The surface that this nanobody comes to cover on TusA, a bacterial sulfurtransferase, consists mostly of beta strands and the loops beside them. Like many sheet surfaces, it presents small hydrophobic side chains among long, charged ones. Nothing here has been assayed: all structures and effects on binding are a model's predictions.

The target sequence is: MSGEQKQVNRELDVRGAKCPMPIVRARQEVQRMAVGEVLRVVATDPGSVNDFKGWVQTAKNVELVKQEETIDANGQRLYIHYLRRIA

The starting nanobody is: EVQVVESGGGLVQPGGSLRLSCAASGFTSDIVMNDIAWYRQAPGNQHERVAIIFNSGKAHYPDSVKGRFTISRDNAKNTGYLQMNSLKSEDTAVYYCARGVLGPGASSFDRYWGQGTQVTVSS

Backbone model:
Amino acid sequence: MSGEQKQVNRELDVRGAKCPMPIVRARQEVQRMAVGEVLRVVATDPGSVNDFKGWVQTAKNVELVKQEETIDANGQRLYIHYLRRIA
Amino acid sequence: EVQVVESGGGLVQPGGSLRLSCAASGFTSDIVMNDIAWYRQAPGNQHERVAIIFNSGKAHYPDSVKGRFTISRDNAKNTGYLQMNSLKSEDTAVYYCARGVLGPGASSFDRYWGQGTQVTVSS
Repeated sequence: MSGEQKQVNRELDVRGAKCPMPIVRARQEVQRMAVGEVLRVVATDPGSVNDFKGWVQTAKNVELVKQEETIDANGQRLYIHYLRRIA
Repeated sequence: EVQVVESGGGLVQPGGSLRLSCAASGFTSDIVMNDIAWYRQAPGNQHERVAIIFNSGKAHYPDSVKGRFTISRDNAKNTGYLQMNSLKSEDTAVYYCARGVLGPGASSFDRYWGQGTQVTVSS
């Protein structure tokens, strides 16, 4: 099979959860993923931005690929964290 | 248009070695993830991933090739390599290089690969 093929990221919805629950949930989900898979985490806690940065500095099995901020249809600010299992 | 071209395949005896190359071009400068992976497919089988190397340089291998295959990358040349040592007849397959990139604003990621290079291990 050659050429471009899109893959769906695995998603985790942790809106409404506060420190440390976004990290706890993300760690659990990473353990269920194959190496190389990407997890898209959707959070509302602004503290999650630094929490995920801190977690991946010490974790040996995950890297933080990207973080973004966006606003949903209701005006709620969202913090999106893309994690890749690497071991 | 993204292009991925594999090369370096051939016929080799059991116990021999080959080095595969994976050249890519046409990526935009705004990609945030650029994994290099090698897959193989023997007739009648599904694709099997035999190596992946991440942006960090960390690599992962399945047990079937661990210790025999080594993946590496040269980012300046946008090229990946697969060094295959101690080859066995069961390594006979078409080998495909795949590049996984995360697109802008993506809820998905893109995978690009080429037409493959044949590796045949027989006496």

Residues are numbered sequentially along each chain, not by an antibody scheme. Mutations always refer to the binder, and each candidate is made from and compared with the incumbent, the best design so far.

The first candidate carries S107P in CDR3. The serine's contacts are unknown, since the starting design cannot be placed reliably on TusA. Predicted binding under S107P is improved, and the candidate becomes the incumbent. The proline's backbone hydrogen-bonds to target N9, and its ring may help by restricting the loop's conformations.

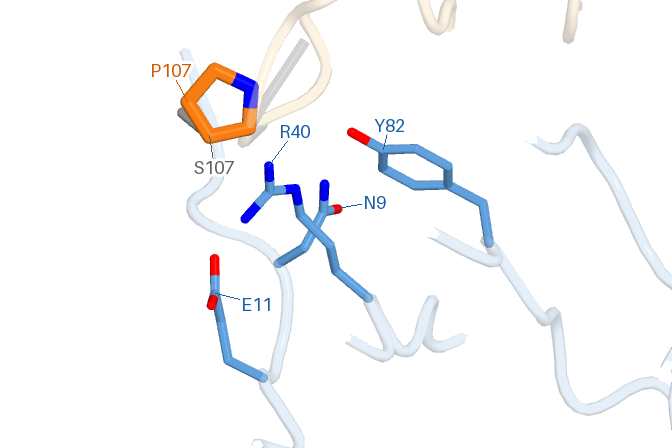
S107P beside target N9, E11, R40 and Y82, with the old side chain gray, the new one orange and target residues blue. The close-ups each come from a single predicted structure, whose polar contacts are dashed; the text goes by what most predictions agree on, which may be fewer bonds.

L102Y changes a CDR3 leucine that rests against target Y82. As far as modelled binding goes, it is detrimental, and the leucine stays. No dependable complex emerges, so one can only suppose that tyrosine's length or hydroxyl is awkward here.

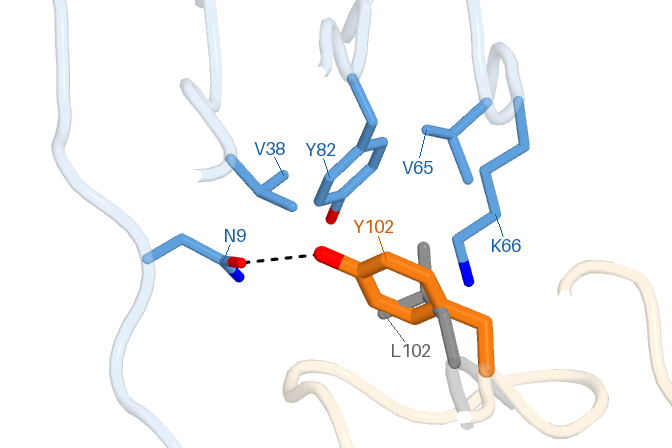
L102Y with target N9, V38, V65, K66 and Y82.

R111M/Y112M alters neighbors in CDR3. R111 pairs its backbone with that of target Q5 and hydrogen-bonds to target Q7, while Y112 lies against target E4. Should the binder carry both methionines, its affinity is expected to fall sharply. The binding mode becomes uncertain; lost polar or aromatic contacts could be responsible.

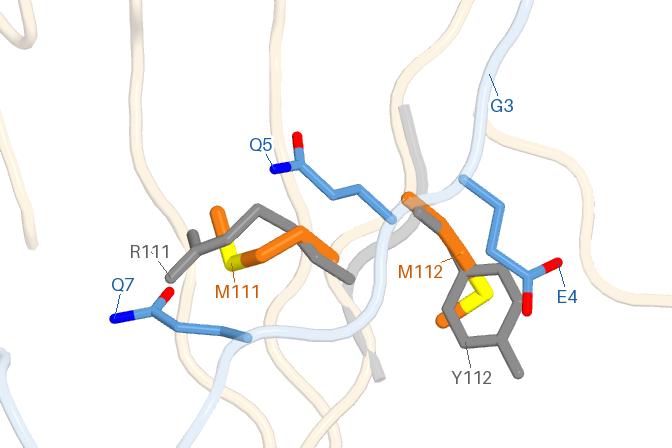
R111M/Y112M with target G3, E4, Q5 and Q7.

G105S/R111D replaces the same arginine along with a CDR3 glycine whose backbone hydrogen-bonds to target E68. Computed binding under this pair is severely impaired, and the nanobody finds no definite position. Either reduced backbone freedom or the short, acidic aspartate might be the cause.

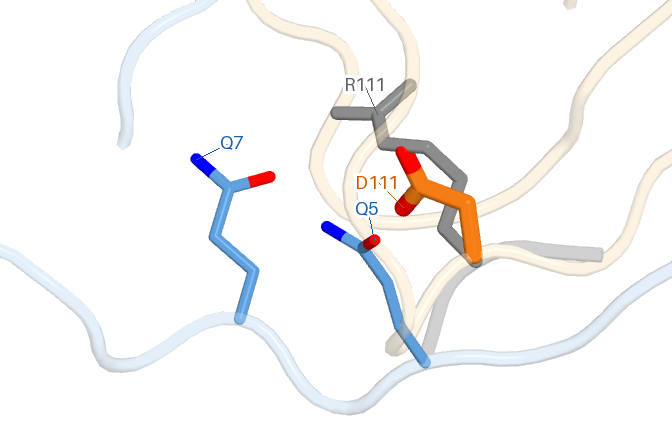
R111D laid onto the earlier design's pose, near target Q5 and Q7.

F109W enlarges a CDR3 residue that packs against target Q7 and pairs backbones with it. For predicted binding, the mutation is beneficial, and it is carried forward. Tryptophan keeps both interactions and also reaches target V38, probably burying more hydrophobic surface. The loop adjusts: the backbones of binder P104 and A106 bond to target K66, while G105 releases target E68 and P107 loses its backbone pairing with target N9.

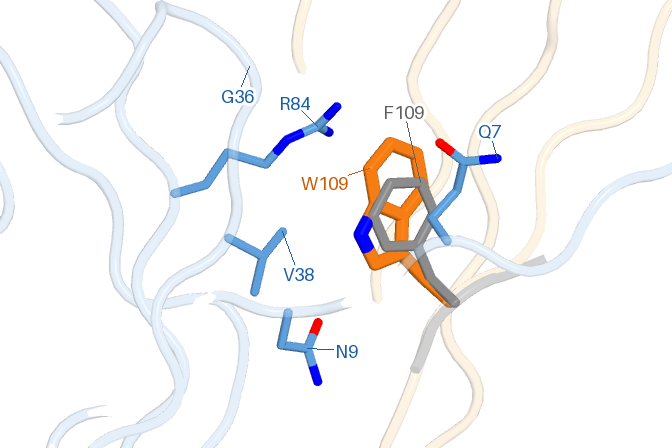
F109W among target Q7, N9, G36, V38 and R84.

M33Y/R111E changes a CDR1 methionine lying against target V38, V65 and R84, and the arginine that holds target Q5 and Q7. Should the binder carry this pair, its modelled affinity will drop steeply. Y33 hydrogen-bonds to target E63 and R84. E111 forms a salt bridge with target K6, but its backbone now pairs with the like-charged target E4. This suggests an unfavorable slip in strand register.

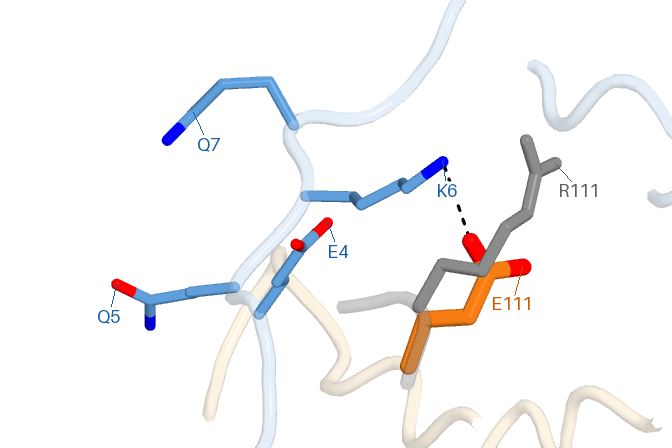
R111E with target E4, Q5, K6 and Q7.

R111H changes only the arginine at target Q5 and Q7. Predicted binding under it is greatly impaired, with no clear docking geometry. Histidine's compact ring may be unable to lie along Q7 as a long, flexible side chain does.

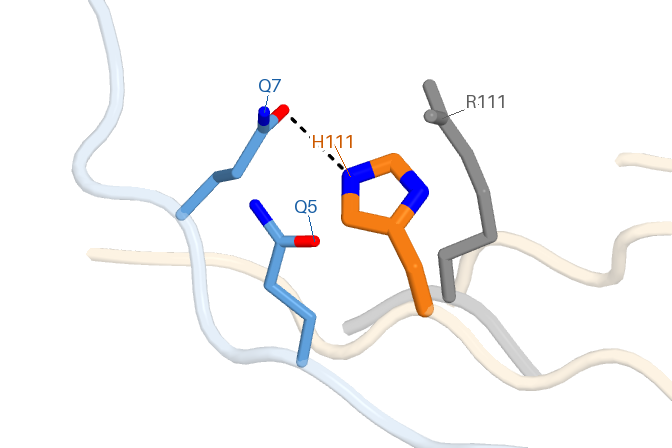
R111H beside target Q5 and Q7.

F54L/S56R falls in CDR2, where F54 nestles among target V35, G36, R84 and I86, and S56 grazes target E63. As far as computed binding goes, the pair is highly detrimental. The complex is left undefined; leucine may underfill the patch, or arginine may crowd its edge.

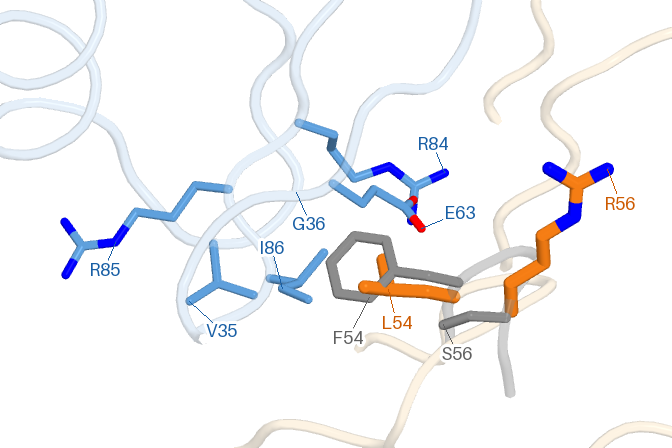
F54L/S56R with target V35, G36, E63, R84, R85 and I86.

F54E/G105D puts acids in place of that phenylalanine and of G105, now only brushing target K66 and E68. With both, the binder's expected affinity falls a long way, and no trustworthy arrangement remains. A charge on the largely hydrophobic patch is plausibly costly, though its effect cannot be separated from the glycine's loss.

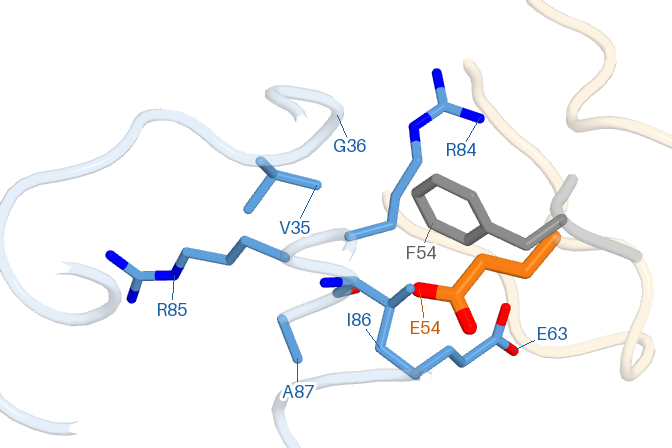
F54E laid onto the earlier design's pose, with target residues including V35, G36, R84 and I86.

R111E by itself reverses the charge facing target Q5 and Q7. Modelled binding under it is severely impaired, and the nanobody has no settled placement. The glutamate is thus sufficient for a large loss without M33Y, perhaps because it cannot donate a side-chain hydrogen bond and brings negative charge near target E4.

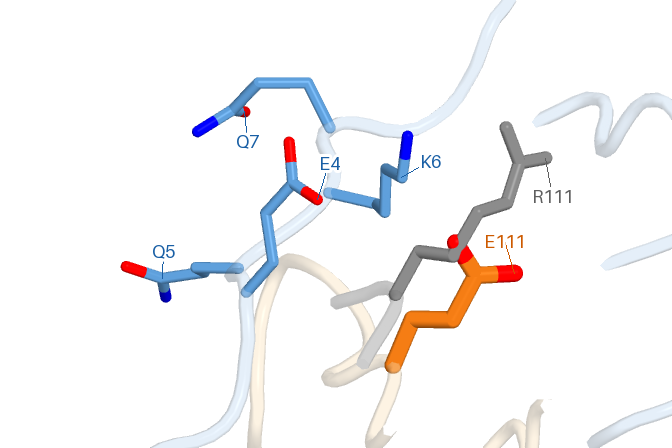
R111E alongside target E4, Q5, K6 and Q7.

N55R/L102F changes a CDR2 asparagine with no lasting contact and the CDR3 leucine, which now leans on target K66. For predicted binding, the pair is beneficial, and both enter the incumbent. R55 skims target L64 and V65, while F102 spreads across target V65, K66 and Y82. Broader packing by a ring without tyrosine's hydroxyl is a reasonable explanation, although the arginine may contribute.

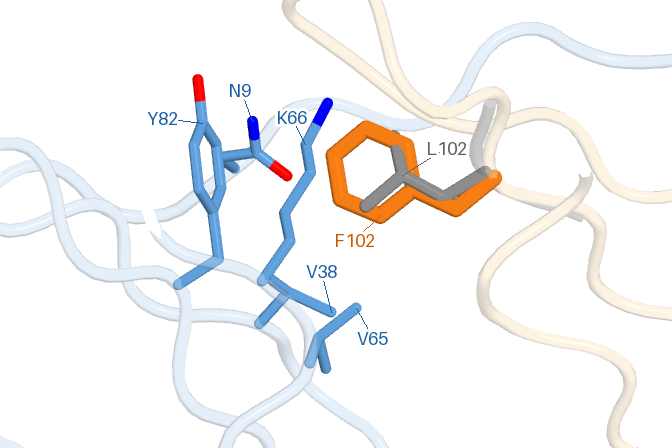
L102F with target N9, V38, V65, K66 and Y82.

M33Y/R111E is applied to this new incumbent, where M33 still meets target V38, V65 and R84, and R111 target Q5 and Q7. Should the binder carry the pair, its computed affinity will fall sharply. Binder Y33 and S56 bond to target E63, but E111 again shifts to target E4 and K6, and W109 loses its backbone pairing with target Q7. The disturbed strand apparently outweighs any gain.

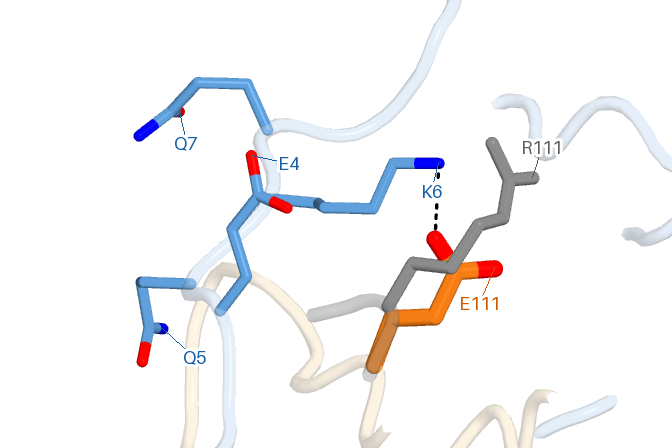
R111E, from M33Y/R111E, with target E4, Q5, K6 and Q7.

V32I/D110Y alters a CDR1 valine touching target K66 and a CDR3 aspartate near the like charge of target E4. Predicted binding under the pair is greatly impaired. I32 contacts target V65 and K66, and Y110 target E4 and K6, but binder G103 and P104 lose their backbone bonds to K66. The added bulk may displace the loop.

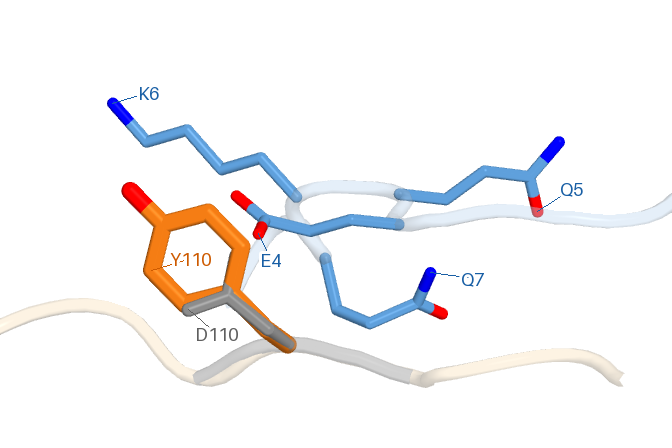
D110Y with target E4, Q5, K6 and Q7.

G103Y adds a ring to a CDR3 glycine whose backbone bonds to target K66. As far as modelled binding goes, it is detrimental. The tyrosine scarcely reaches K66, and binder V32 loses its packing there too, suggesting that this incumbent accommodates the ring poorly.

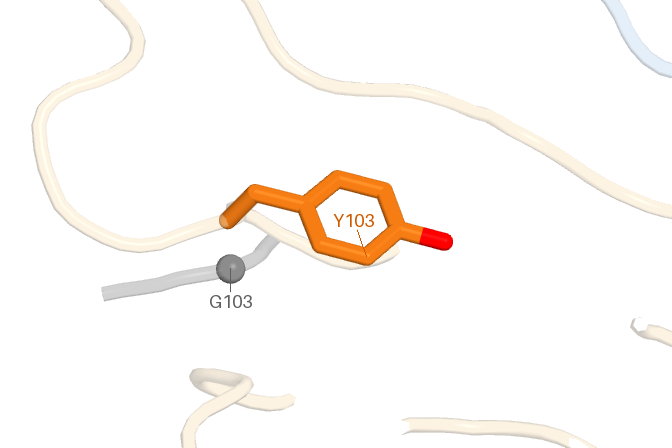
G103Y, with no target residue close enough to be drawn.

M33Y/G103Y replaces both that glycine at target K66 and the methionine on target V38, V65 and R84. Should the binder carry both tyrosines, its affinity is predicted to rise, and this candidate becomes the incumbent. Y33 hydrogen-bonds to target E63 while covering V65 and R84, and Y103 retains the backbone bond to K66. Binder S56 also engages E63 and R55 bonds to the V65 backbone, although F102 leaves target K66 and Y82. Since G103Y alone is unfavorable, M33Y makes the difference in this setting, probably by organizing hydrogen bonds around E63.

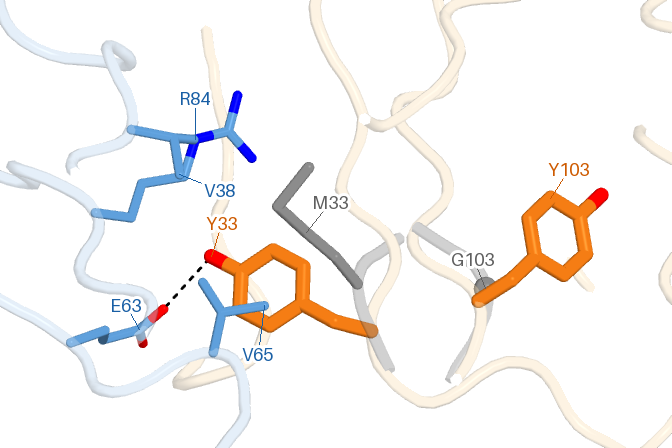
M33Y/G103Y with target V38, E63, V65 and R84.

K58N shortens a CDR2 lysine that bonds to the backbone of target K60 and touches target I86. Computed binding under K58N is essentially preserved, and the incumbent stands. Asparagine keeps only the I86 contact, so the hydrogen bond seems dispensable.

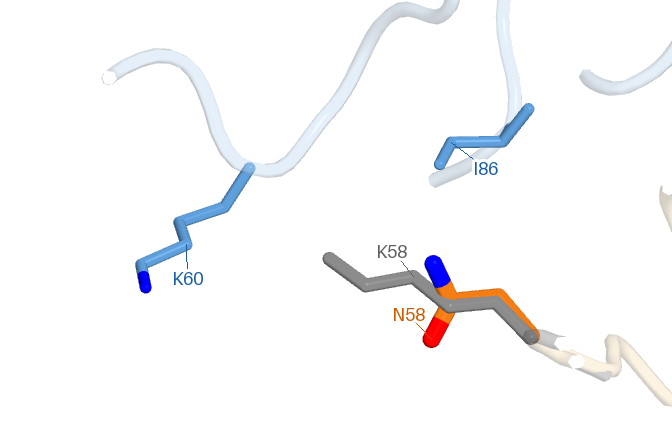
K58N beside target K60 and I86.

Y112R replaces the ring lying on target E4 with a cation. For predicted binding, it is strongly detrimental, even though arginine keeps the packing and adds a salt bridge to E4. Nearby, framework residue W113 loses contacts with target M1 and G3, and binder A106 switches from target K66 to Y82. The ion pair probably fails to repay this rearrangement.

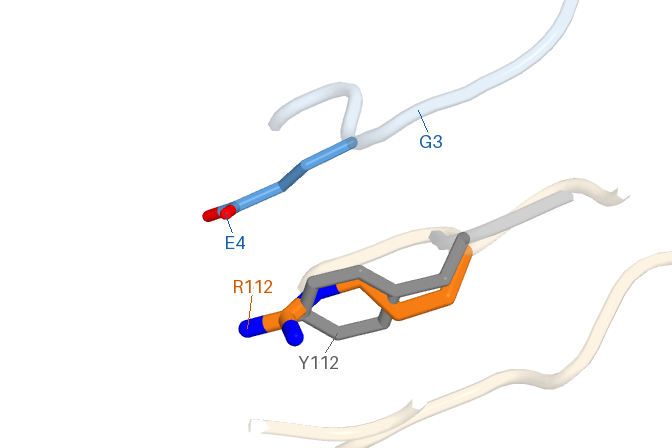
Y112R with target G3 and E4.

R111Q neutralizes the arginine at target Q5 and Q7, which now also sits near target R84. Should the binder carry it, its expected affinity will hold about steady, and the incumbent is kept. Glutamine loses the hydrogen bond to Q7 but maintains the packing there and the backbone pairing with Q5. In this background, a flexible, non-acidic side chain that preserves the register appears to matter more than positive charge.

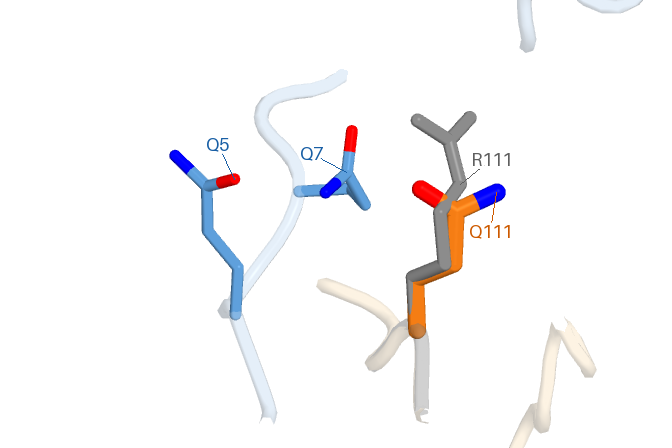
R111Q beside target Q5 and Q7.

K58S/P104L changes the lysine at target K60 and I86 and a CDR3 proline in glancing contact with target K66 and E68. Modelled binding under the pair is severely impaired, leaving no reliable complex. The proline may shape the loop, or serine may be too short to reach I86.

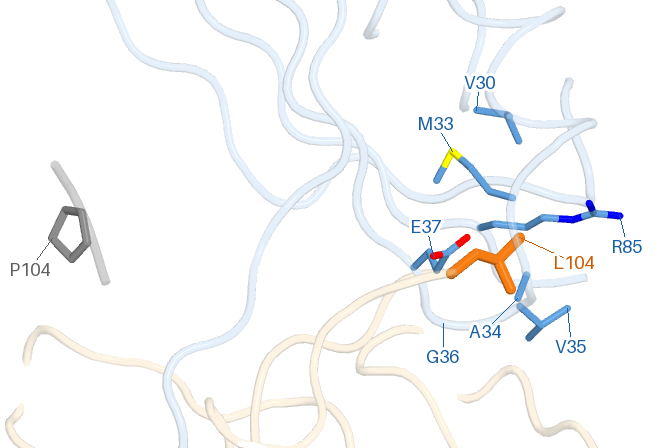
P104L laid onto the earlier design's pose, with target residues including V30, M33, V35 and R85.

The best design overall is the M33Y/G103Y candidate, which in full carries M33Y/N55R/L102F/G103Y/S107P/F109W. It has a confidently modelled interface and is predicted to bind far better than the starting nanobody.

Its sequence is: EVQVVESGGGLVQPGGSLRLSCAASGFTSDIVYNDIAWYRQAPGNQHERVAIIFRSGKAHYPDSVKGRFTISRDNAKNTGYLQMNSLKSEDTAVYYCARGVFYPGAPSWDRYWGQGTQVTVSS

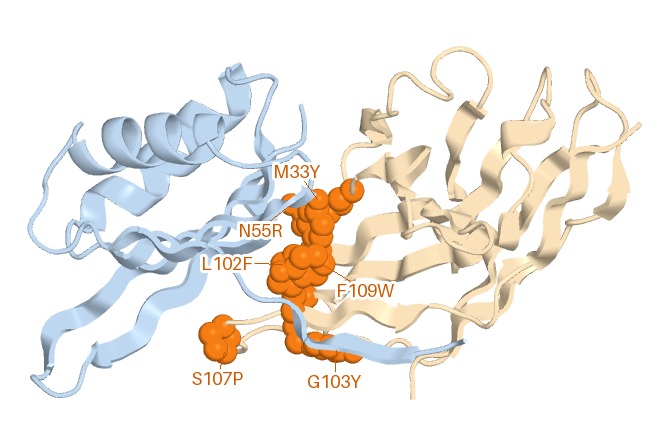
The final complex, with TusA pale blue, the binder pale orange and side chains that differ from the start as orange spheres.

The predictions favor a binder that lays a strand along the N-terminal strand of TusA, pairing the backbones of binder W109, R111, W113 and G114 with target Q7, Q5, G3 and S2, respectively. Around this pairing they prefer proline at 107, tryptophan at 109 to reach target V38, arginine or glutamine at 111, and tyrosine at 112. Across the sheet they favor aromatic rings: F54 on the patch around target V35 and I86, F102 over target V38 and V65, and Y33, accompanied by Y103, joining S56 in hydrogen bonds to target E63. Binder R55 bonds to the target backbone, binder D35 forms a salt bridge with target R84, and position 58 accepts lysine or asparagine against target I86.

They disfavor an acid or histidine at 111, arginine at 112, tyrosine at 102, and tyrosine at 103 without Y33. Replacing binder F54, P104, G105 or D110 also looks risky, although that evidence comes only from paired mutations. On this surface, a new salt bridge appears to be worth less than the strand contacts it disturbs.